# Reshaping a nanobody against a U32 peptidase C-terminal domain

The surface this nanobody covered was part strand and part loop. The strands offered tryptophan, leucine and valine side chains alongside a glutamate, and the loops added a proline, a methionine and a serine. The target was the U32 family peptidase C-terminal domain-containing protein from Marinimicrobium alkaliphilum, possibly just one domain of it.

Target sequence: QQWVAEPVAEQGGWTEVDAKNGFAVGDRLTLLTPAGNHTFTPTALRDKTGQPIERAPGSGHRVQLQLPEGCEPSMALVVREL

Starting nanobody: EVQLVESGGGLVQAGGSLGLSCSASGLTSSPYPMGWYRQAPGKQREFVARIRSSGTTAYADTVKGRFTISRDNAKNTVYLQMNSLKPEDTAVYYCSSLSLTLGAYWGQGTLVTVSS

Nothing here was measured at the bench: all structures and binding outcomes are computed predictions. Residues are numbered sequentially along each chain, not by an antibody scheme. Each candidate was built on, and compared with, the best design so far, called the template.

## 1. P31R and G35F

The first candidate combined P31R and G35F in CDR1, and predicted affinity fell sharply. P31 had rested against target W3, while G35 only grazed target M75. The candidate could not be placed reliably on the target. A phenyl ring may not fit where glycine sat, but the arginine could also have contributed.

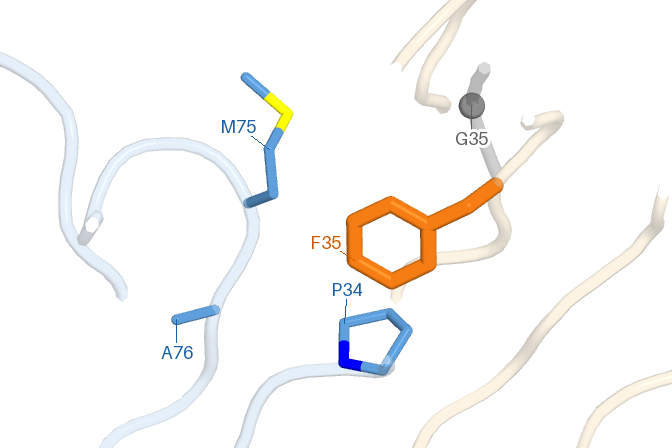
G35F near target P34, M75 and A76, with the old side chain in gray, the new one in orange and target residues in blue. Dashes in these pictures mark polar contacts in a single prediction; the text counts only contacts that most of the models share.

## 2. P31Y and P33L

Changing two CDR1 prolines, P31Y and P33L, was predicted to strengthen binding greatly. The new leucine kept proline's contacts with target M75 and L77 and added A76, plausibly filling this nonpolar patch better. Y31 found no consistent partner in place of target W3, and framework Y37 lost target M75. Neither change was tested alone, and both entered the template.

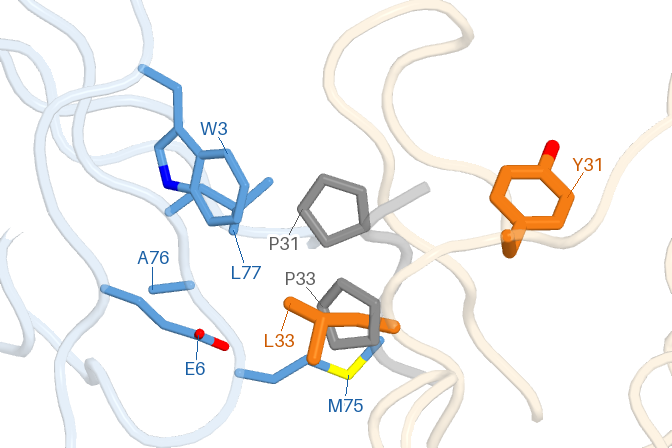
P33L and P31Y with target W3, E6, M75, A76 and L77.

## 3. S99V

With S99V in CDR3, predicted affinity stayed about level. Serine had only brushed target L77, and valine made no lasting contact, so its extra nonpolar surface apparently went unused. Framework W106 also lost its hydrogen bond to the backbone of target P34. The template kept serine.

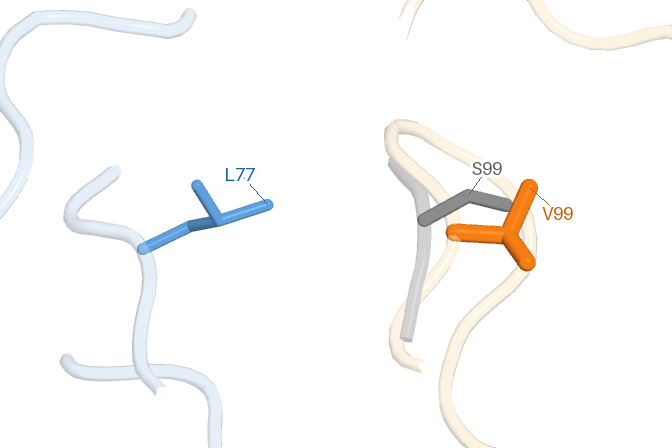
S99V beside target L77.

## 4. M34I and R52F

When M34I in CDR1 was paired with R52F in CDR2, the modelled interface deteriorated badly. Binder position 34 hardly met target M75 with either side chain. R52, however, had formed a salt bridge with target E6, which phenylalanine could not replace by lying against target W3, E6 and L77. The binder's R50 picked up a salt bridge to E6 and a hydrogen bond to the target's P7 backbone, and Y37 regained M75, but these did not compensate.

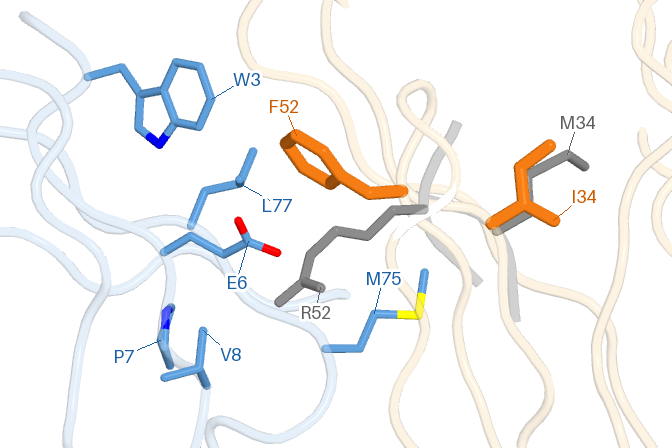
R52F and M34I with target W3, E6, M75 and L77.

## 5. L33Y and R52H

L33Y together with R52H was expected to reduce affinity. The tyrosine held on to target M75 and L77, gave up A76 and reached E6 with a hydrogen bond. Histidine, shorter than arginine and mostly uncharged, scarcely reached E6. A neutral hydrogen bond may have been a poor trade for the salt bridge.

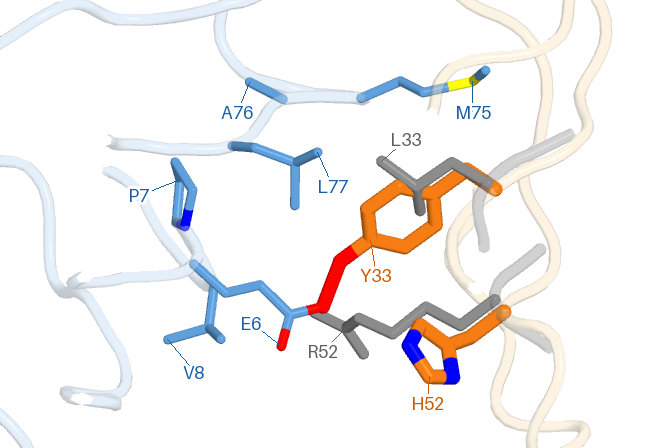
L33Y and R52H among target E6, M75, A76 and L77.

## 6. L98W

L98W, in CDR3, had a large negative predicted effect. Leucine had nestled among target T33, P34, M75, A76 and L77, whereas the tryptophan candidate had no dependable binding position. The rigid indole was probably a poor match for a space that leucine already fitted.

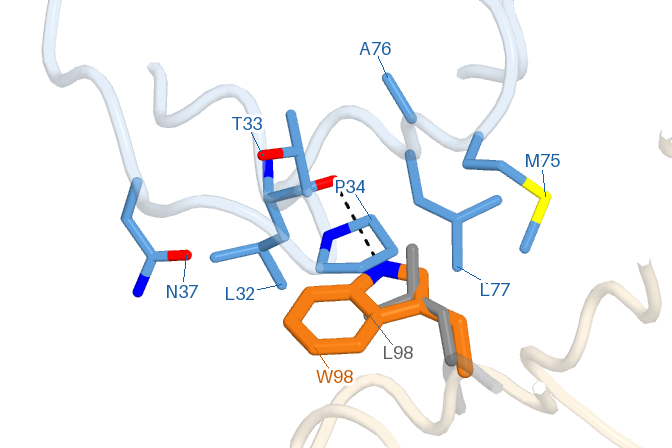
L98W amid target T33, P34, M75, A76 and L77.

## 7. R52F

Tried alone, R52F was predicted to weaken binding considerably. The ring again lay against target W3, E6 and L77, and the salt bridge was gone. Binder Y37 and S96 gained contact with target M75, and R50 hydrogen-bonded to the target's P7 backbone. Candidate 4's decline therefore did not require M34I, and extra packing seemed no substitute for a positive charge facing E6.

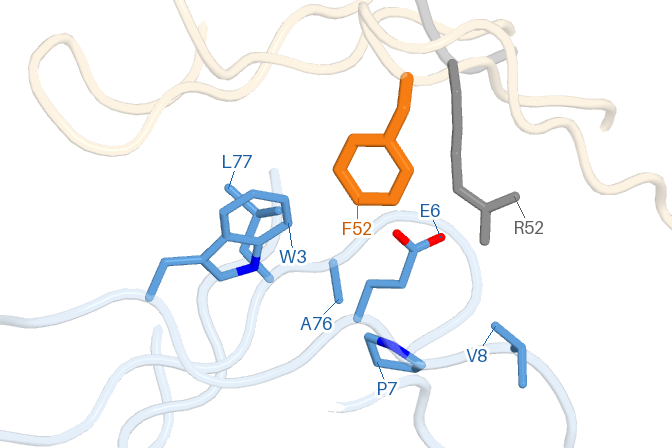
R52F with target W3, E6, P7 and L77.

## 8. R50E and R52Y

Replacing two CDR2 arginines, through R50E and R52Y, sent predicted affinity steeply down. E50 still leaned on target M75, with its hydrogen bond moved from the backbone of S74 to that of M75. Y52 touched target E6 and bonded to the A76 backbone, but formed no salt bridge. Binder Y37 gained M75 as L98 lost it. Removing positive charge and adding an acid near the target's glutamate was probably unfavorable.

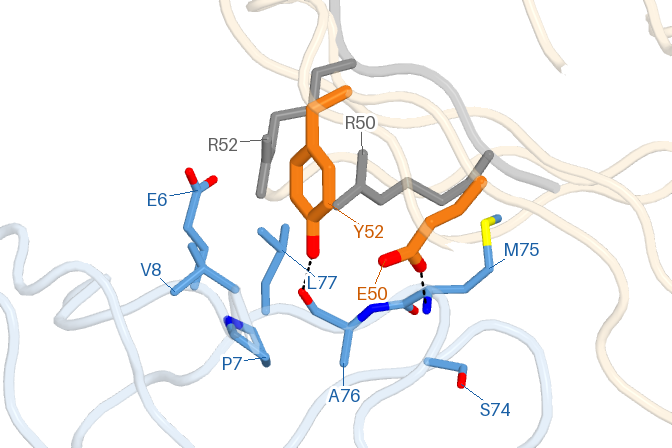
R52Y and R50E near target E6, S74, M75 and A76.

## 9. R52K and L98F

The predicted effect of R52K with L98F was negative. Lysine preserved the salt bridge to target E6, though not arginine's packing against it. Phenylalanine gained target L32 but let go of M75 and A76. Binder L33 also lost target L77, and W106 its backbone hydrogen bond. Keeping the charge was not enough in this pair, and either change could have been responsible.

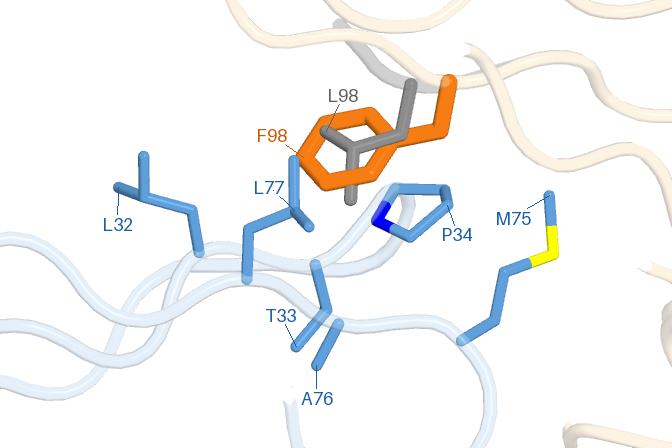
L98F with target L32, T33, P34, M75, A76 and L77.

## 10. Y32F and L100R

Predicted affinity fell with Y32F in CDR1 and L100R in CDR3. Binder position 32 had no regular target partner before or after. At position 100, arginine kept target W3 but exchanged L77 for V79. Placing a charge on this nonpolar patch seemed the likelier cost, although the missing tyrosine hydroxyl could have mattered within the nanobody.

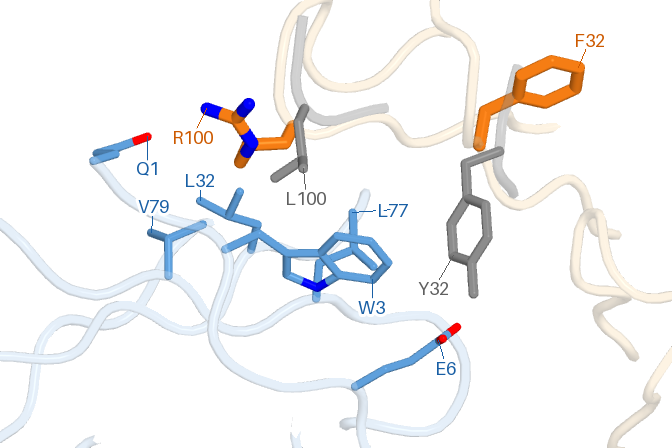
L100R and Y32F with target W3, L77 and V79.

## 11. G35S and R52E

G35S combined with R52E was expected to reduce affinity drastically. No trustworthy complex emerged, so the new contacts were unknown. Glutamate in place of R52 would turn the attraction to target E6 into repulsion, a plausible cause. Serine may also have crowded the spot beside target M75 that glycine had left open.

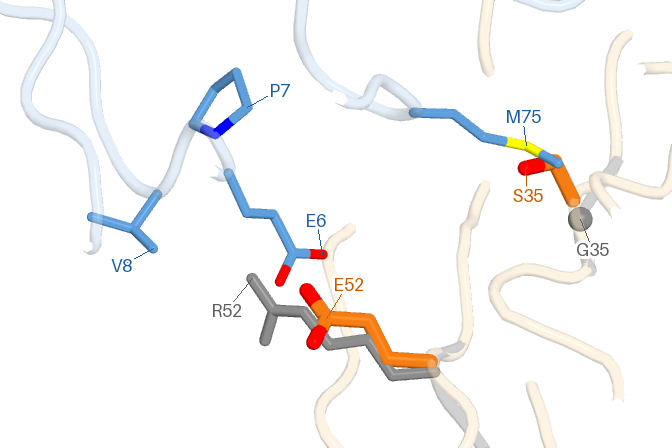
R52E and G35S, laid onto the template's pose, near target E6, P7, V8 and M75.

## 12. L100I

With the single change L100I, the modelled interface improved. Isoleucine retained leucine's contacts with target W3 and L77 and added V79. The two side chains are equal in size, but isoleucine branches closer to the backbone, a shape that apparently suited these strand residues better. This candidate became the template.

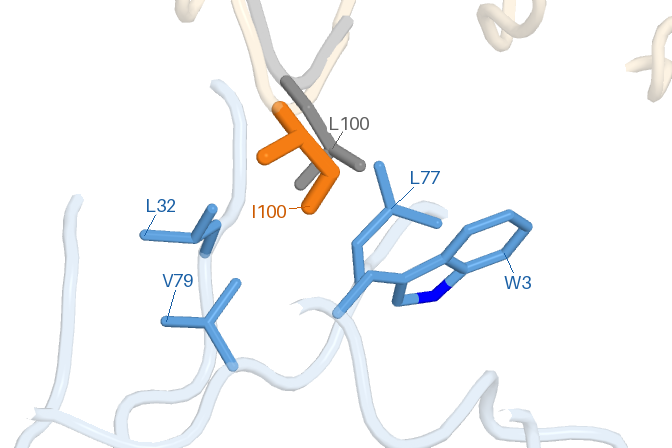
L100I against target W3, L77 and V79.

## 13. A58N

A58N, in CDR2, was predicted to weaken binding. Alanine and asparagine both only skimmed target S74. Elsewhere, Y37 regained target M75, while R52 lost a hydrogen bond it had made to the target's P7 backbone in the current template. These small shifts did not clearly explain the result.

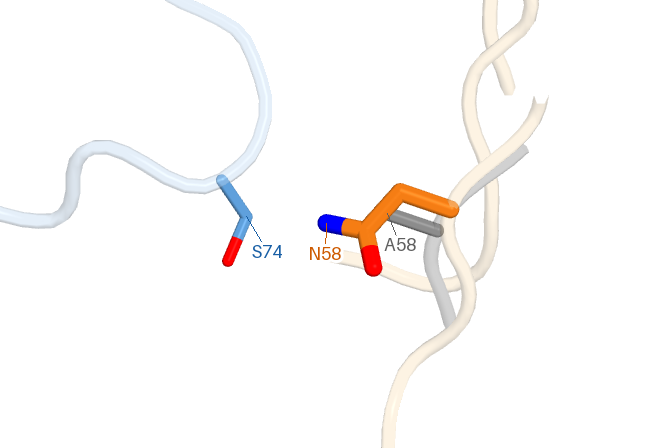
A58N beside target S74.

## 14. R52A and L98Y

Pairing R52A with L98Y brought a large drop in predicted affinity. Alanine could supply neither R52's salt bridge to target E6 nor its hydrogen bond to P7. Tyrosine put a bulky, polar-tipped ring where leucine had fitted among target L32, T33, P34, M75, A76 and L77. The binding position became uncertain, and either change might have sufficed.

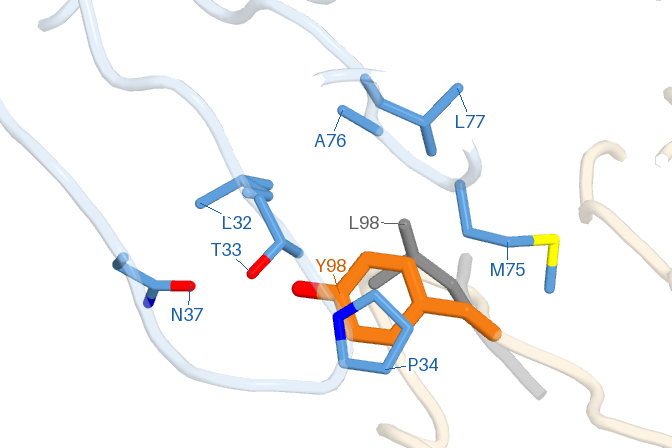
L98Y amid target L32, T33, P34, M75, A76 and L77.

## 15. M34A and L98I

The modelled interface deteriorated greatly with M34A and L98I. Isoleucine kept target L32, T33 and M75 but lost P34, A76 and L77, and binder S96 also came away from target P34. The branching that helped at position 100 seemed ill suited here. Binder position 34 stayed marginal to target M75, though shrinking it may have loosened the nanobody's core.

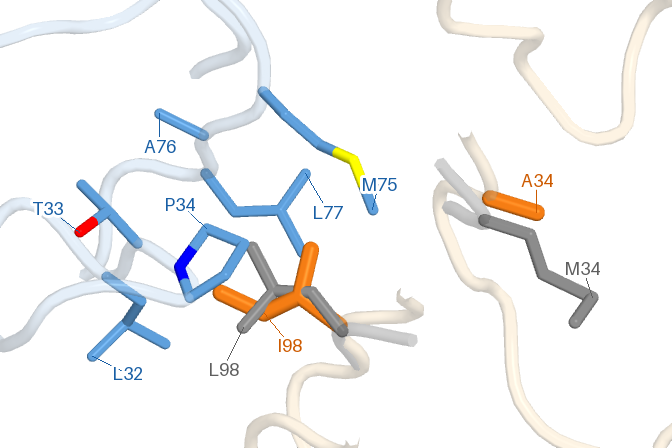
L98I and M34A with target L32, T33, P34, M75, A76 and L77.

## 16. L98F

On its own, L98F had a strongly negative predicted effect. Leucine's broad contact with the target, from L32 and P34 across to L77, gave way to an unreliable placement. Candidate 9 had fared less badly with this ring, but it also carried R52K and used an earlier template. Taken together, the variants at position 98 suggested a need for leucine's particular shape.

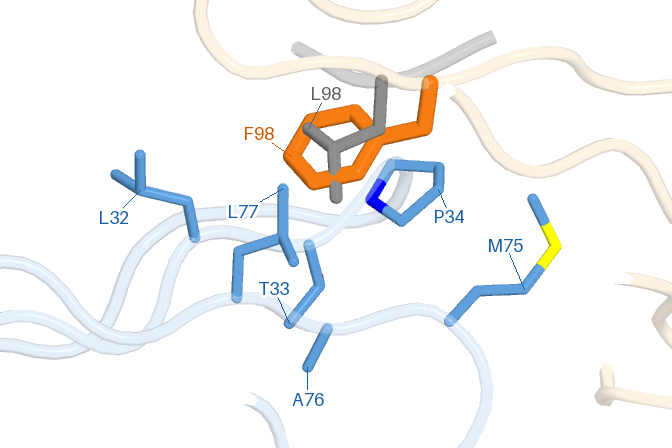
L98F within the patch formed by target L32, T33, P34, M75, A76 and L77.

## 17. M34Y and A104S

M34Y in CDR1 with A104S in CDR3 was expected to reduce affinity. Tyrosine remained as peripheral to target M75 as methionine had been, and serine touched target P34 as alanine had. The only contact lost was between binder L33 and target A76, which left the cause unclear.

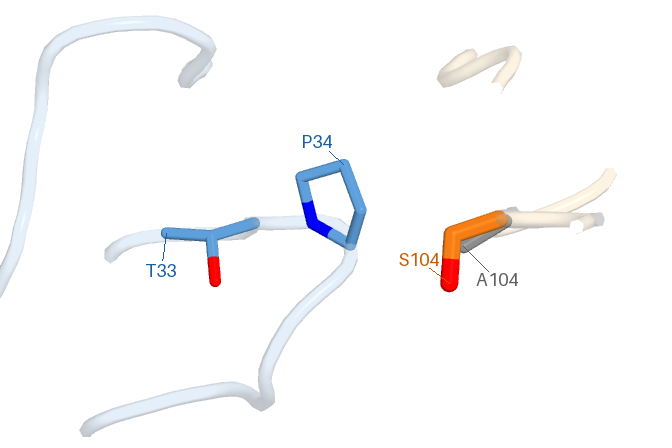
A104S beside target T33 and P34.

## 18. R50L and I100V

Predicted affinity rose with R50L and I100V. Leucine gave up arginine's hydrogen bond to the target's S74 backbone but stayed against M75, which Y37 also rejoined. Valine kept target W3 and V79 while releasing L77. Binder L33 lost target A76, L98 lost P34, and R52 lost its bond to P7. The contacts alone did not explain the gain, though leucine may be a better neighbor for methionine than a charged side chain. Both changes were kept, with their separate effects unknown.

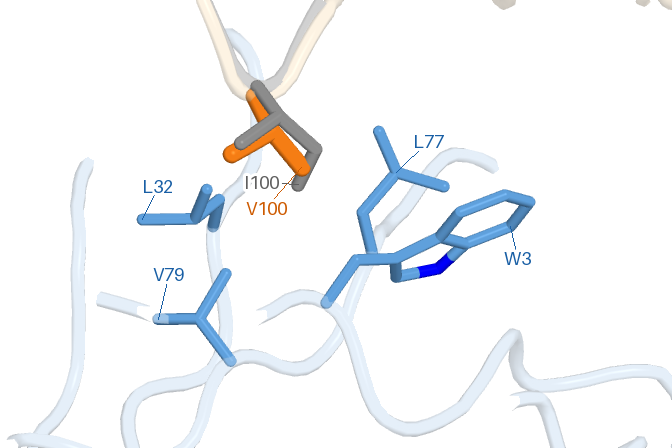
I100V with target W3, L32, L77 and V79.

## The best design

Candidate 18 was the best overall, with a confidently modelled interface and much higher predicted affinity than the start. It differed from the starting nanobody by P31Y, P33L, R50L and L100V. In this model, Y31 did engage the target, resting on W3 and E6 and hydrogen-bonding to E6.

Final nanobody: EVQLVESGGGLVQAGGSLGLSCSASGLTSSYYLMGWYRQAPGKQREFVALIRSSGTTAYADTVKGRFTISRDNAKNTVYLQMNSLKPEDTAVYYCSSLSVTLGAYWGQGTLVTVSS

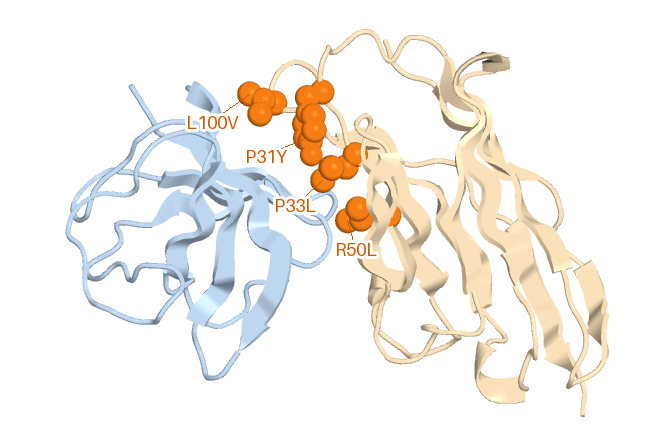
The final complex, with the target in pale blue, the binder in pale orange and side chains that differ from the start as orange spheres.

## What this target wants

The predictions favored well-fitted aliphatic side chains around one charge pair. Binder position 52 did best with arginine facing target E6, and position 98 with leucine spanning target L32, T33, M75, A76 and L77. Position 100 suited a compact, branched side chain, isoleucine or valine, against target W3 and V79.

Leucines at binder positions 33 and 50 covered target M75, and tyrosine at 31 met W3 and E6, although each arrived with another change. Around them, binder Y37, S96, A104 and W106 enclosed target P34, while F47 lay on S74 and M75. None of the framework contacts was varied.

The predictions argued most clearly against aromatic rings at binder position 98 and against losing the positive charge at 52. Less certainly, they disfavored isoleucine at 98, arginine at 100, asparagine at 58, and replacing M34 or G35. Extra contacts were no guarantee of higher predicted affinity, and matching shape and charge appeared to matter more.